# Changing a nanobody against a DUF4387 protein from Hippea

The target is a DUF4387 domain-containing protein from Hippea.

Target sequence: MRLKEAVKVLRSKNAGVWHITIDIVFKSEELYERAKLRLNRDFFKKLYKREDLMYFECDGINTLKVSFLRDASAGSLSDTDCLGANFYIPLLDVEI

Starting nanobody, numbered sequentially along the chain: DVQLVESGGGLVQPGGSLRLSCAASGRTVSNYAMGWFRQAPGKEREFVVAIFRSGTTIDAVSLEGRFTISRDNAKNTVYLQINSLRPEDTAVYYCASPGRPDSSSITRPRHIDYWGQGTLVTVSS

The two are predicted to dock like this:
Amino acid sequence: MRLKEAVKVLRSKNAGVWHITIDIVFKSEELYERAKLRLNRDFFKKLYKREDLMYFECDGINTLKVSFLRDASAGSLSDTDCLGANFYIPLLDVEI
Amino acid sequence: DVQLVESGGGLVQPGGSLRLSCAASGRTVSNYAMGWFRQAPGKEREFVVAIFRSGTTIDAVSLEGRFTISRDNAKNTVYLQINSLRPEDTAVYYCASPGRPDSSSITRPRHIDYWGQGTLVTVSS
Repeated sequence: MRLKEAVKVLRSKNAGVWHITIDIVFKSEELYERAKLRLNRDFFKKLYKREDLMYFECDGINTLKVSFLRDASAGSLSDTDCLGANFYIPLLDVEI
Repeated sequence: DVQLVESGGGLVQPGGSLRLSCAASGRTVSNYAMGWFRQAPGKEREFVVAIFRSGTTIDAVSLEGRFTISRDNAKNTVYLQINSLRPEDTAVYYCASPGRPDSSSITRPRHIDYWGQGTLVTVSS
């Protein structure tokens, strides 16, 4: 099944000026655990091409969190996504 | 006070089948997620299959559906059915359970609170 079918929240946002945070909240504990069979730190590092990517498993709330440095600071002239709101899009069709 | 005891390991031929048992004491298997892990020589302990309190199961994709978990609540026992055995399935198999019924990080070894002692499965070449 595709990740977008398993989550109740999939969003990204700025975390300060230089970071992006992606929240992945699953509809159920079973879908969360199923996703962790395919999703891990190395998966996200490869997808976002970030060696410094932070990855957290929030088991009590069925949530994966990912955080990394953006290419351009929020609101700078090079910034094509000033709110950091579109960084989740590569995850929509990931198979779990 | 929680104990998990595996049994049923042994020597089997490739293509064969085997059923492992995990007898639990100090907890009711229907009230917790229960799972199986395995550790091949020289490798890290890896997730195989789990059953949630709901009865829903998940399995490692790399194992191609050859591993099935079930439970018998009357016997307080969890089973692992292994089909189409291959030499690379040779490993010590461990029964596992998390510490809390509402915390079910059953897919990561570092989050498991209770382990059995393991039962060896050897698949001849």

All structures and binding effects here are computed estimates that only experiments could confirm.

## I58N, S104L, I106V and R110M

The I58N, S104L, I106V, R110M variant is a predicted drop: it binds the target worse than the starting design. It makes CDR2 more polar while adding a leucine to CDR3 and removing a positive charge there. Neither design settles into a reliable pose, so contacts cannot explain the loss.

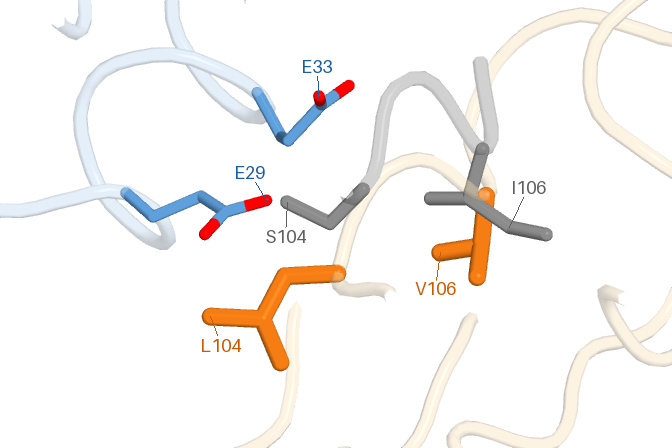
S104L and I106V with target Glu29 and Glu33, showing old side chains in gray, new ones in orange and target residues in blue. Each close-up shows one of several predicted models, with close polar atoms joined by dashes; the text goes by what most predictions agree on, which may be fewer bonds.

## F52M, S54K and R108K

The F52M, S54K, R108K form of the binder is predicted to grip the target less tightly. CDR2 loses an aromatic ring and gains a lysine, while CDR3 position 108 stays positive. The pose remains uncertain, and the starting design is still the current lead.

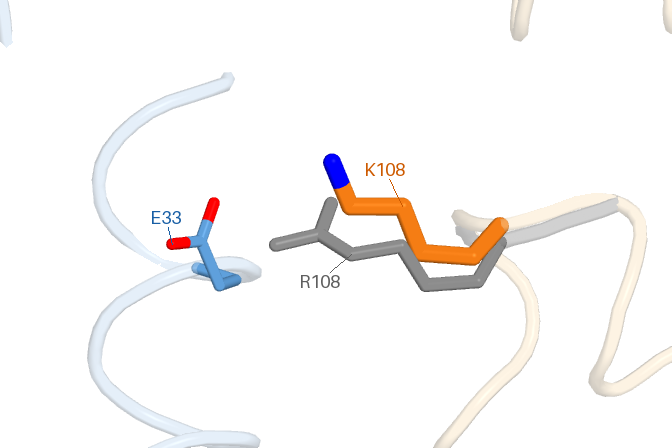
R108K with target Glu33, the old binder laid onto the new pose.

## F52V, D102E and R108Q

If F52V, D102E and R108Q are introduced, binding is expected to weaken. Valine shrinks position 52 in CDR2, while in CDR3 glutamate lengthens an acidic side chain and glutamine removes a charge. No dependable pose reveals which matters.

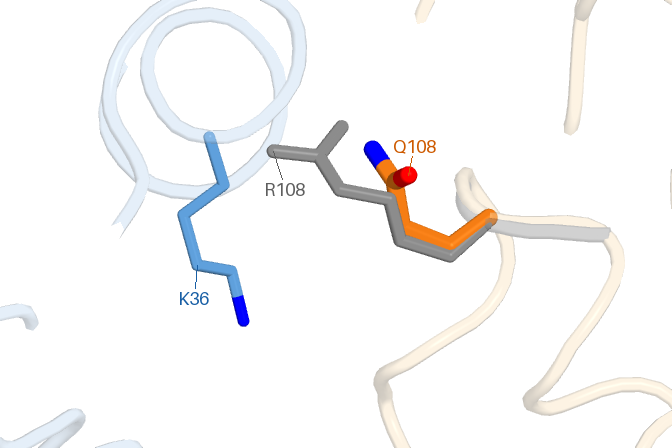
R108Q with target Lys36, the old binder overlaid on the new pose.

## F52G and D59G

The F52G, D59G variant is set aside, with poorer predicted binding. Glycines remove both CDR2 side chains and may loosen the backbone, but the placement is too uncertain to test that idea.

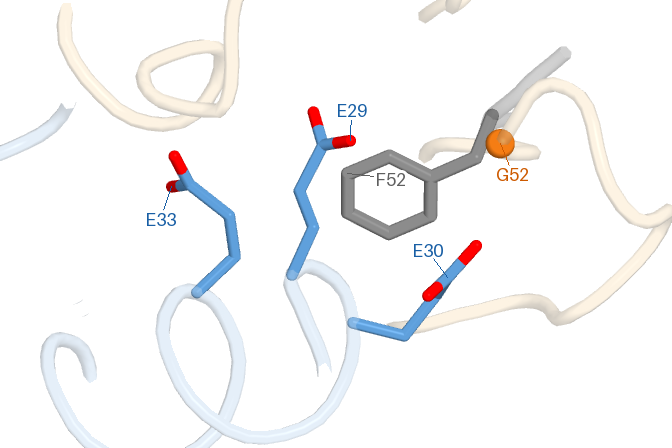
F52G with target Glu29, Glu30 and Glu33.

## T56K, S105Y, I106N and T107H

The T56K, S105Y, I106N, T107H form has a weaker modelled grip. It adds a positive charge to CDR2 and rewrites consecutive CDR3 residues, bringing in bulky rings. Again there are no trustworthy contacts to interpret.

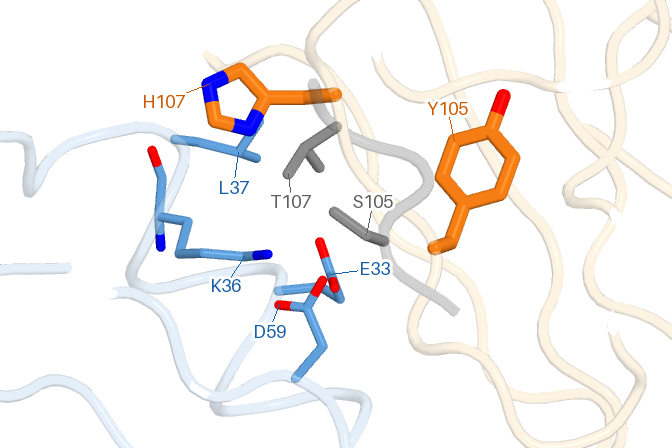
T107H and S105Y with target Glu33, Lys36, Leu37 and Asp59.

## D102N, I106D, T107L and R108K

If D102N, I106D, T107L and R108K enter CDR3, predicted binding declines. A negative charge effectively moves from position 102 to 106, and position 107 loses its hydroxyl. How the binder docks is still unresolved.

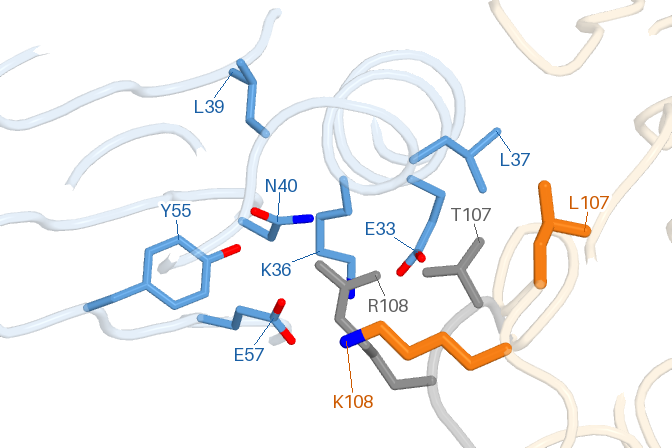
R108K and T107L with target residues including Glu33, Lys36, Leu37 and Glu57.

## D59S, S105G and R108E

The D59S, S105G, R108E variant is dropped, as it is computed to bind worse. CDR2 loses an acid, while CDR3 gains flexibility and has a charge reversed. Without a credible pose the cause is unknown, and the starting design remains the current lead.

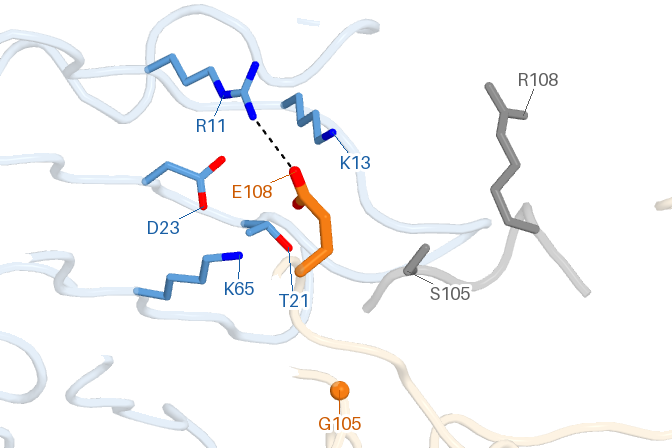
R108E and S105G with target Arg11, Lys13, Thr21, Asp23 and Lys65, the old binder laid onto the new pose.

## S103R and S104T

The S103R, S104T form is predicted to grip the target more tightly and becomes the current lead. A defined pose now appears, centered on a helical, glutamate-rich part of the target. In CDR3, Thr104 packs against target Glu29 and forms hydrogen bonds to it, including through the backbone, while Arg103 only grazes that residue.

Hydroxyls and backbone amides are good partners for a carboxylate, which may explain the fit, although neither change is tested alone.

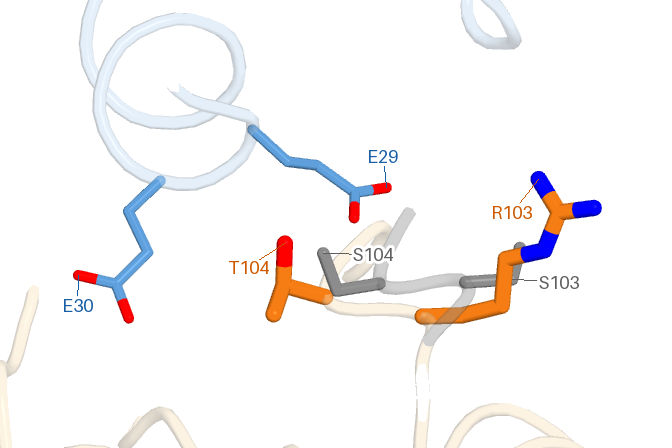
S104T and S103R with target Glu29 and Glu30, the old binder overlaid on the new pose.

## R103S and I106L

If R103S and I106L are introduced, binding is expected to weaken sharply. The defined pose disappears. In the current lead, Arg103 hardly reaches target Glu29, whereas Ile106 makes a backbone hydrogen bond to target Glu33. Leucine branches farther from the backbone than isoleucine and might shift the loop, but the lost charge could also contribute.

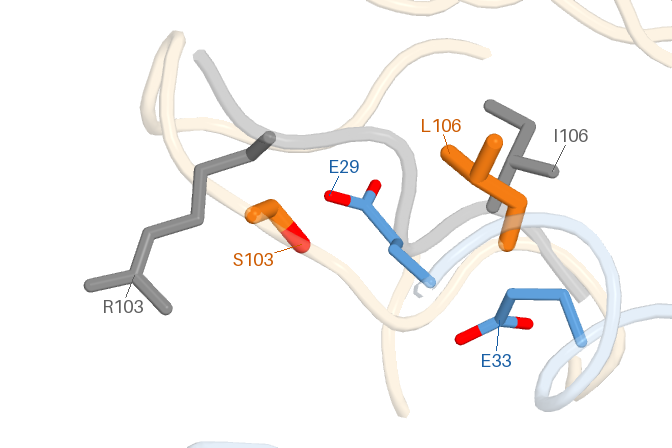
I106L and R103S with target Glu29 and Glu33.

## F52R, T107K and R108D

The F52R, T107K, R108D variant is a drop, with far worse predicted binding and no reliable pose. In the current lead, Phe52 rests on target Glu30, and Thr107 hydrogen-bonds to target Glu33 while packing against it and Leu37. Arg108 forms a salt bridge with target Glu57, on a strand, and a hydrogen bond to the backbone of target Lys36, despite their like charges.

Aspartate would probably repel Glu57, and a long lysine may not fit where threonine sits.

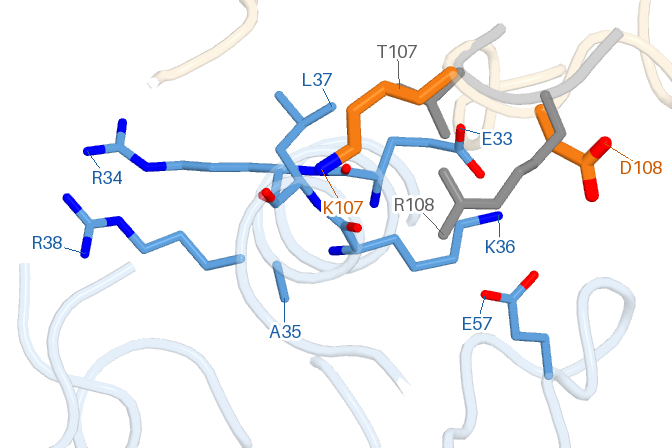
T107K and R108D with target residues including Glu33, Lys36, Leu37 and Glu57, the variant laid onto the earlier pose.

## S54G, D59F, T104L and R108L

The S54G, D59F, T104L, R108L form has a much weaker computed grip, and its placement becomes uncertain. It strips away the Ser54 hydroxyl that bonds to target Glu30, the Thr104 hydroxyl beside target Glu29, and the Arg108 charge that pairs with target Glu57. The binder's Asp59 only brushes target Leu37. Nonpolar replacements plausibly leave the target's acids without partners.

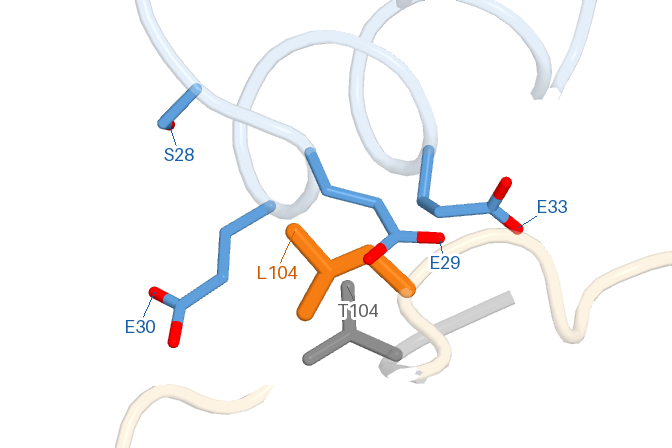
T104L with target Ser28, Glu29, Glu30 and Glu33, the variant overlaid on the earlier pose.

## R108W and H111K

If R108W and H111K are introduced, predicted binding falls steeply, and no clear pose survives. Tryptophan cannot reproduce the salt bridge from Arg108 to target Glu57. His111 packs against and hydrogen-bonds to Asp59 in a target loop. Lysine might seem a natural partner for that acid, but it does not rescue this combination.

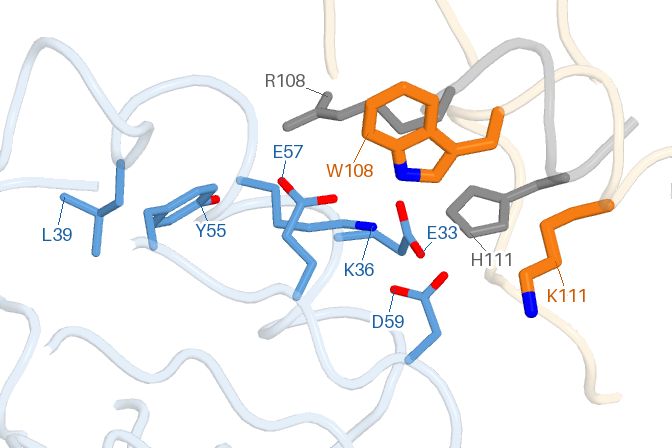
R108W and H111K with target residues including Lys36, Tyr55, Glu57 and Asp59.

## D102N, R103K, R108E and H111N

The D102N, R103K, R108E, H111N variant is discarded, with much poorer modelled binding and no settled pose. Asp102 and Arg103 lie at the fringe of target Glu29, and His111 bonds to target Asp59. The likeliest problem is an acid at position 108, which would face target Glu57. Every replacement of Arg108 so far has fared worse, though always alongside other changes.

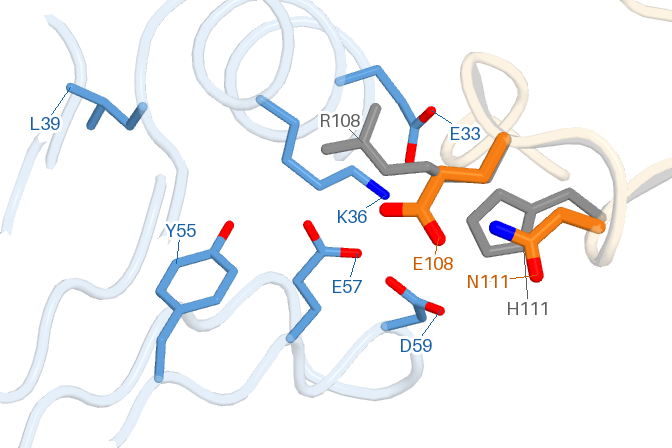
R108E and H111N with target residues including Lys36, Glu57 and Asp59, the variant laid onto the earlier pose.

## D59S, T104S and S105N

The D59S, T104S, S105N form is predicted to grip far more tightly and becomes the current lead. Ser104 keeps the backbone hydrogen bond and packing with target Glu29, giving up threonine's additional hydrogen bond. Where Ser105 bonded to Glu29, Asn105 packs against both Glu29 and Glu33 of the target and bonds to Glu33. These acids lie a helical turn apart, and the longer amide seems suited to spanning them.

The binder's Ser59 only skims target Leu37, as aspartate did, but removes a negative charge near an acidic surface. Framework Val61 now packs on that leucine, while Thr56 loses its hydrogen bond to target Glu30. The gain belongs to the changes as a group.

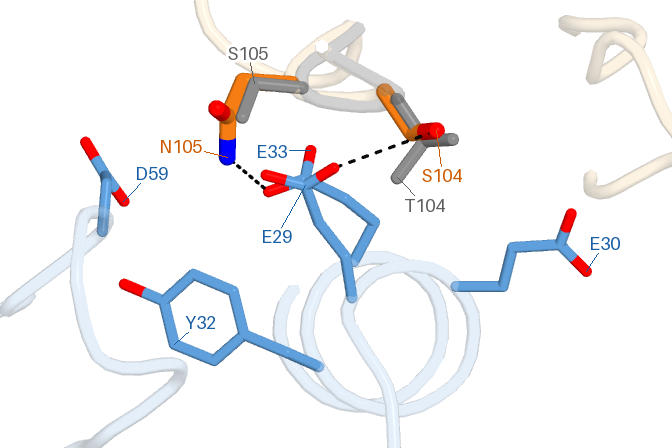
T104S and S105N with target Glu29, Glu30, Tyr32, Glu33 and Asp59.

## N105S, R110G and H111S

If N105S, R110G and H111S are introduced, binding is expected to stay about the same, so the current lead stands. Gly110 forfeits arginine's salt bridges with target Glu57 and Asp59, but also relieves a like-charge approach to target Lys36. Ser111 loses histidine's packing on target Asp59. Ser105 gives up asparagine's packing but hydrogen-bonds to target Glu33 and Lys36.

Elsewhere, Val61 and Ser104 lose contacts, while Phe52, Thr56 and Ile106 gain packing on the target's helical glutamates. These shifts may offset one another, so even salt bridges can be dispensable.

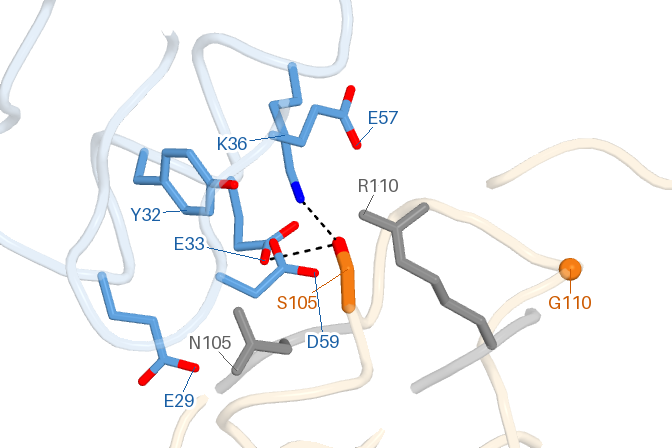
N105S and R110G with target residues including Glu33, Lys36, Glu57 and Asp59.

## T56H and S104N

The T56H, S104N variant brings no predicted gain or loss and is not carried forward. His56 hydrogen-bonds to target Glu30, which threonine scarcely reached, and Arg108 eases away from target Lys36. Asn104 retains serine's packing and backbone hydrogen bond with target Glu29, suggesting that this position accepts several small polar residues.

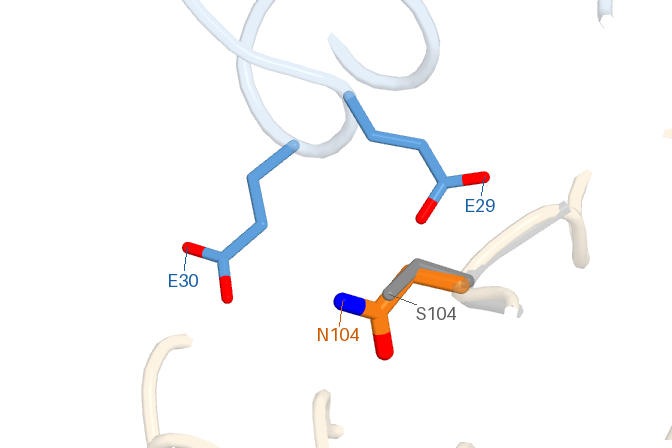
S104N with target Glu29 and Glu30.

## N31D, T56S, R103S and H111N

The N31D, T56S, R103S, H111N form has a tighter computed grip and becomes the current lead. Ser56 turns a glancing contact with target Glu30 into a hydrogen bond, and Asn111 hydrogen-bonds to target Asp59 where histidine only packed. Position 31 in CDR1 makes no lasting contact before or after, and position 103 remains marginal to target Glu29.

The new hydrogen bonds are a plausible cause, although His56 also bonded to Glu30 without a net gain. R103S and H111N both appeared in earlier steep losses, so their companion changes, including I106L, now look more suspect, though the background differs.

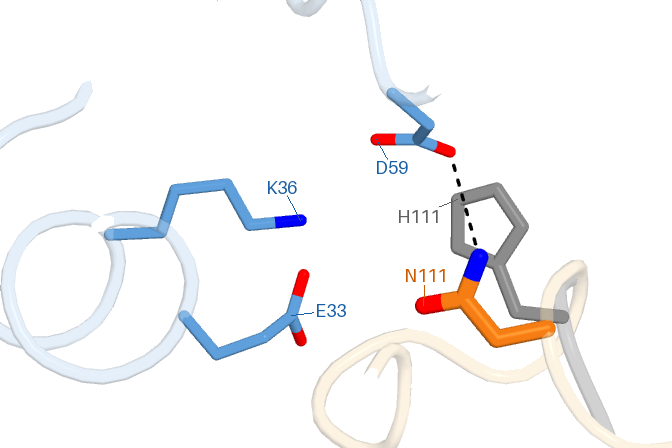
H111N with target Glu33, Lys36 and Asp59.

## I58E, N105Q, I106R and N111Y

If I58E, N105Q, I106R and N111Y are introduced, predicted binding weakens greatly. The binder moves to a different pose. Ile58 had packed against target Glu33, Arg34 and Leu37, whereas Glu58 forms a salt bridge with target Arg70. Gln105 and Arg106 lose the hydrogen bonds to target Glu33 and merely brush target Phe56. Tyr111 leaves target Asp59 to pack on target His19 and Met54 and bond to target Ser67.

Charging a hydrophobic contact and enlarging the CDR3 residues probably spoils the earlier fit, and the new contacts do not compensate.

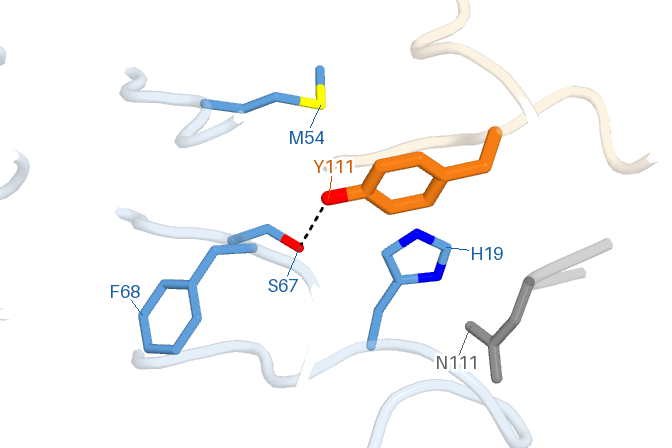
N111Y with target His19, Met54, Ser67 and Phe68, the old binder laid onto the new pose.

## T57D and P98G

The T57D, P98G variant is neutral in predicted binding, and the current lead is retained. CDR2 position 57 hydrogen-bonds to target Arg34 through its backbone, which aspartate supplies just as threonine does. Neither proline nor glycine at CDR3 position 98 makes steady contact with the target.

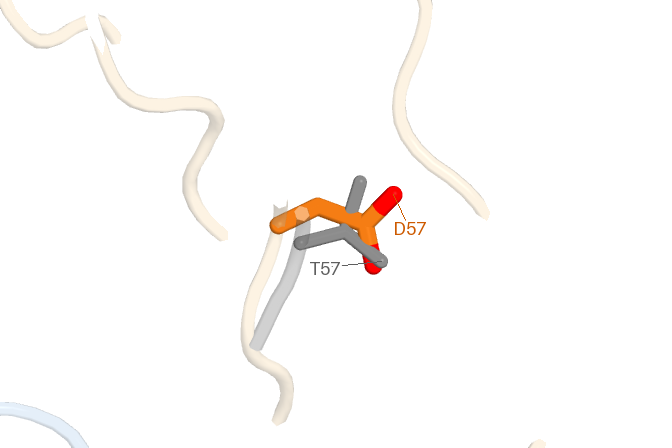
T57D, with no target residue close enough to be drawn.

## What the predictions favor

The best design overall differs from the start by N31D, T56S, D59S, S105N and H111N, with positions 103 and 104 back to serine. Its predicted binding is far better than that of the start, and its interface is modelled with moderate confidence.

Final sequence: DVQLVESGGGLVQPGGSLRLSCAASGRTVSDYAMGWFRQAPGKEREFVVAIFRSGSTISAVSLEGRFTISRDNAKNTVYLQINSLRPEDTAVYYCASPGRPDSSNITRPRNIDYWGQGTLVTVSS

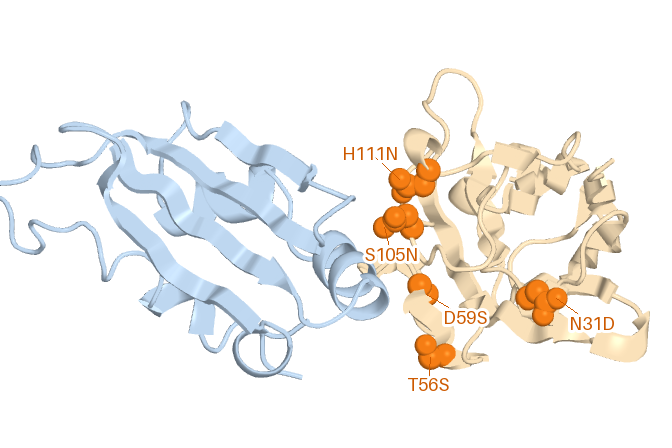
The final complex, with the target pale blue, the binder pale orange and side chains that differ from the start as orange spheres.

The predictions favor small, neutral hydrogen-bonding residues facing the target's helical glutamates. The binder's Ser54 and Ser56 meet Glu30, Ser104 meets Glu29, and Asn105 and Thr107 engage Glu33, helped by the backbone of Ile106. Hydrophobic side chains complete the fit, with Phe52 against Glu30 and Glu33, and Phe47, Ile58 and Val61 around the target's Leu37.

Beyond the helix, they favor arginine at binder position 108 to pair with target Glu57, and a hydrogen-bond donor such as Asn111 for target Asp59. Arg110 reaches both acids but appears more replaceable. Because the changes come in groups, these preferences are inferences. The choices to avoid are acidic or bulky hydrophobic residues at position 108, a charge at 58, large side chains across 104 to 107, and replacement of Ile106, even by leucine.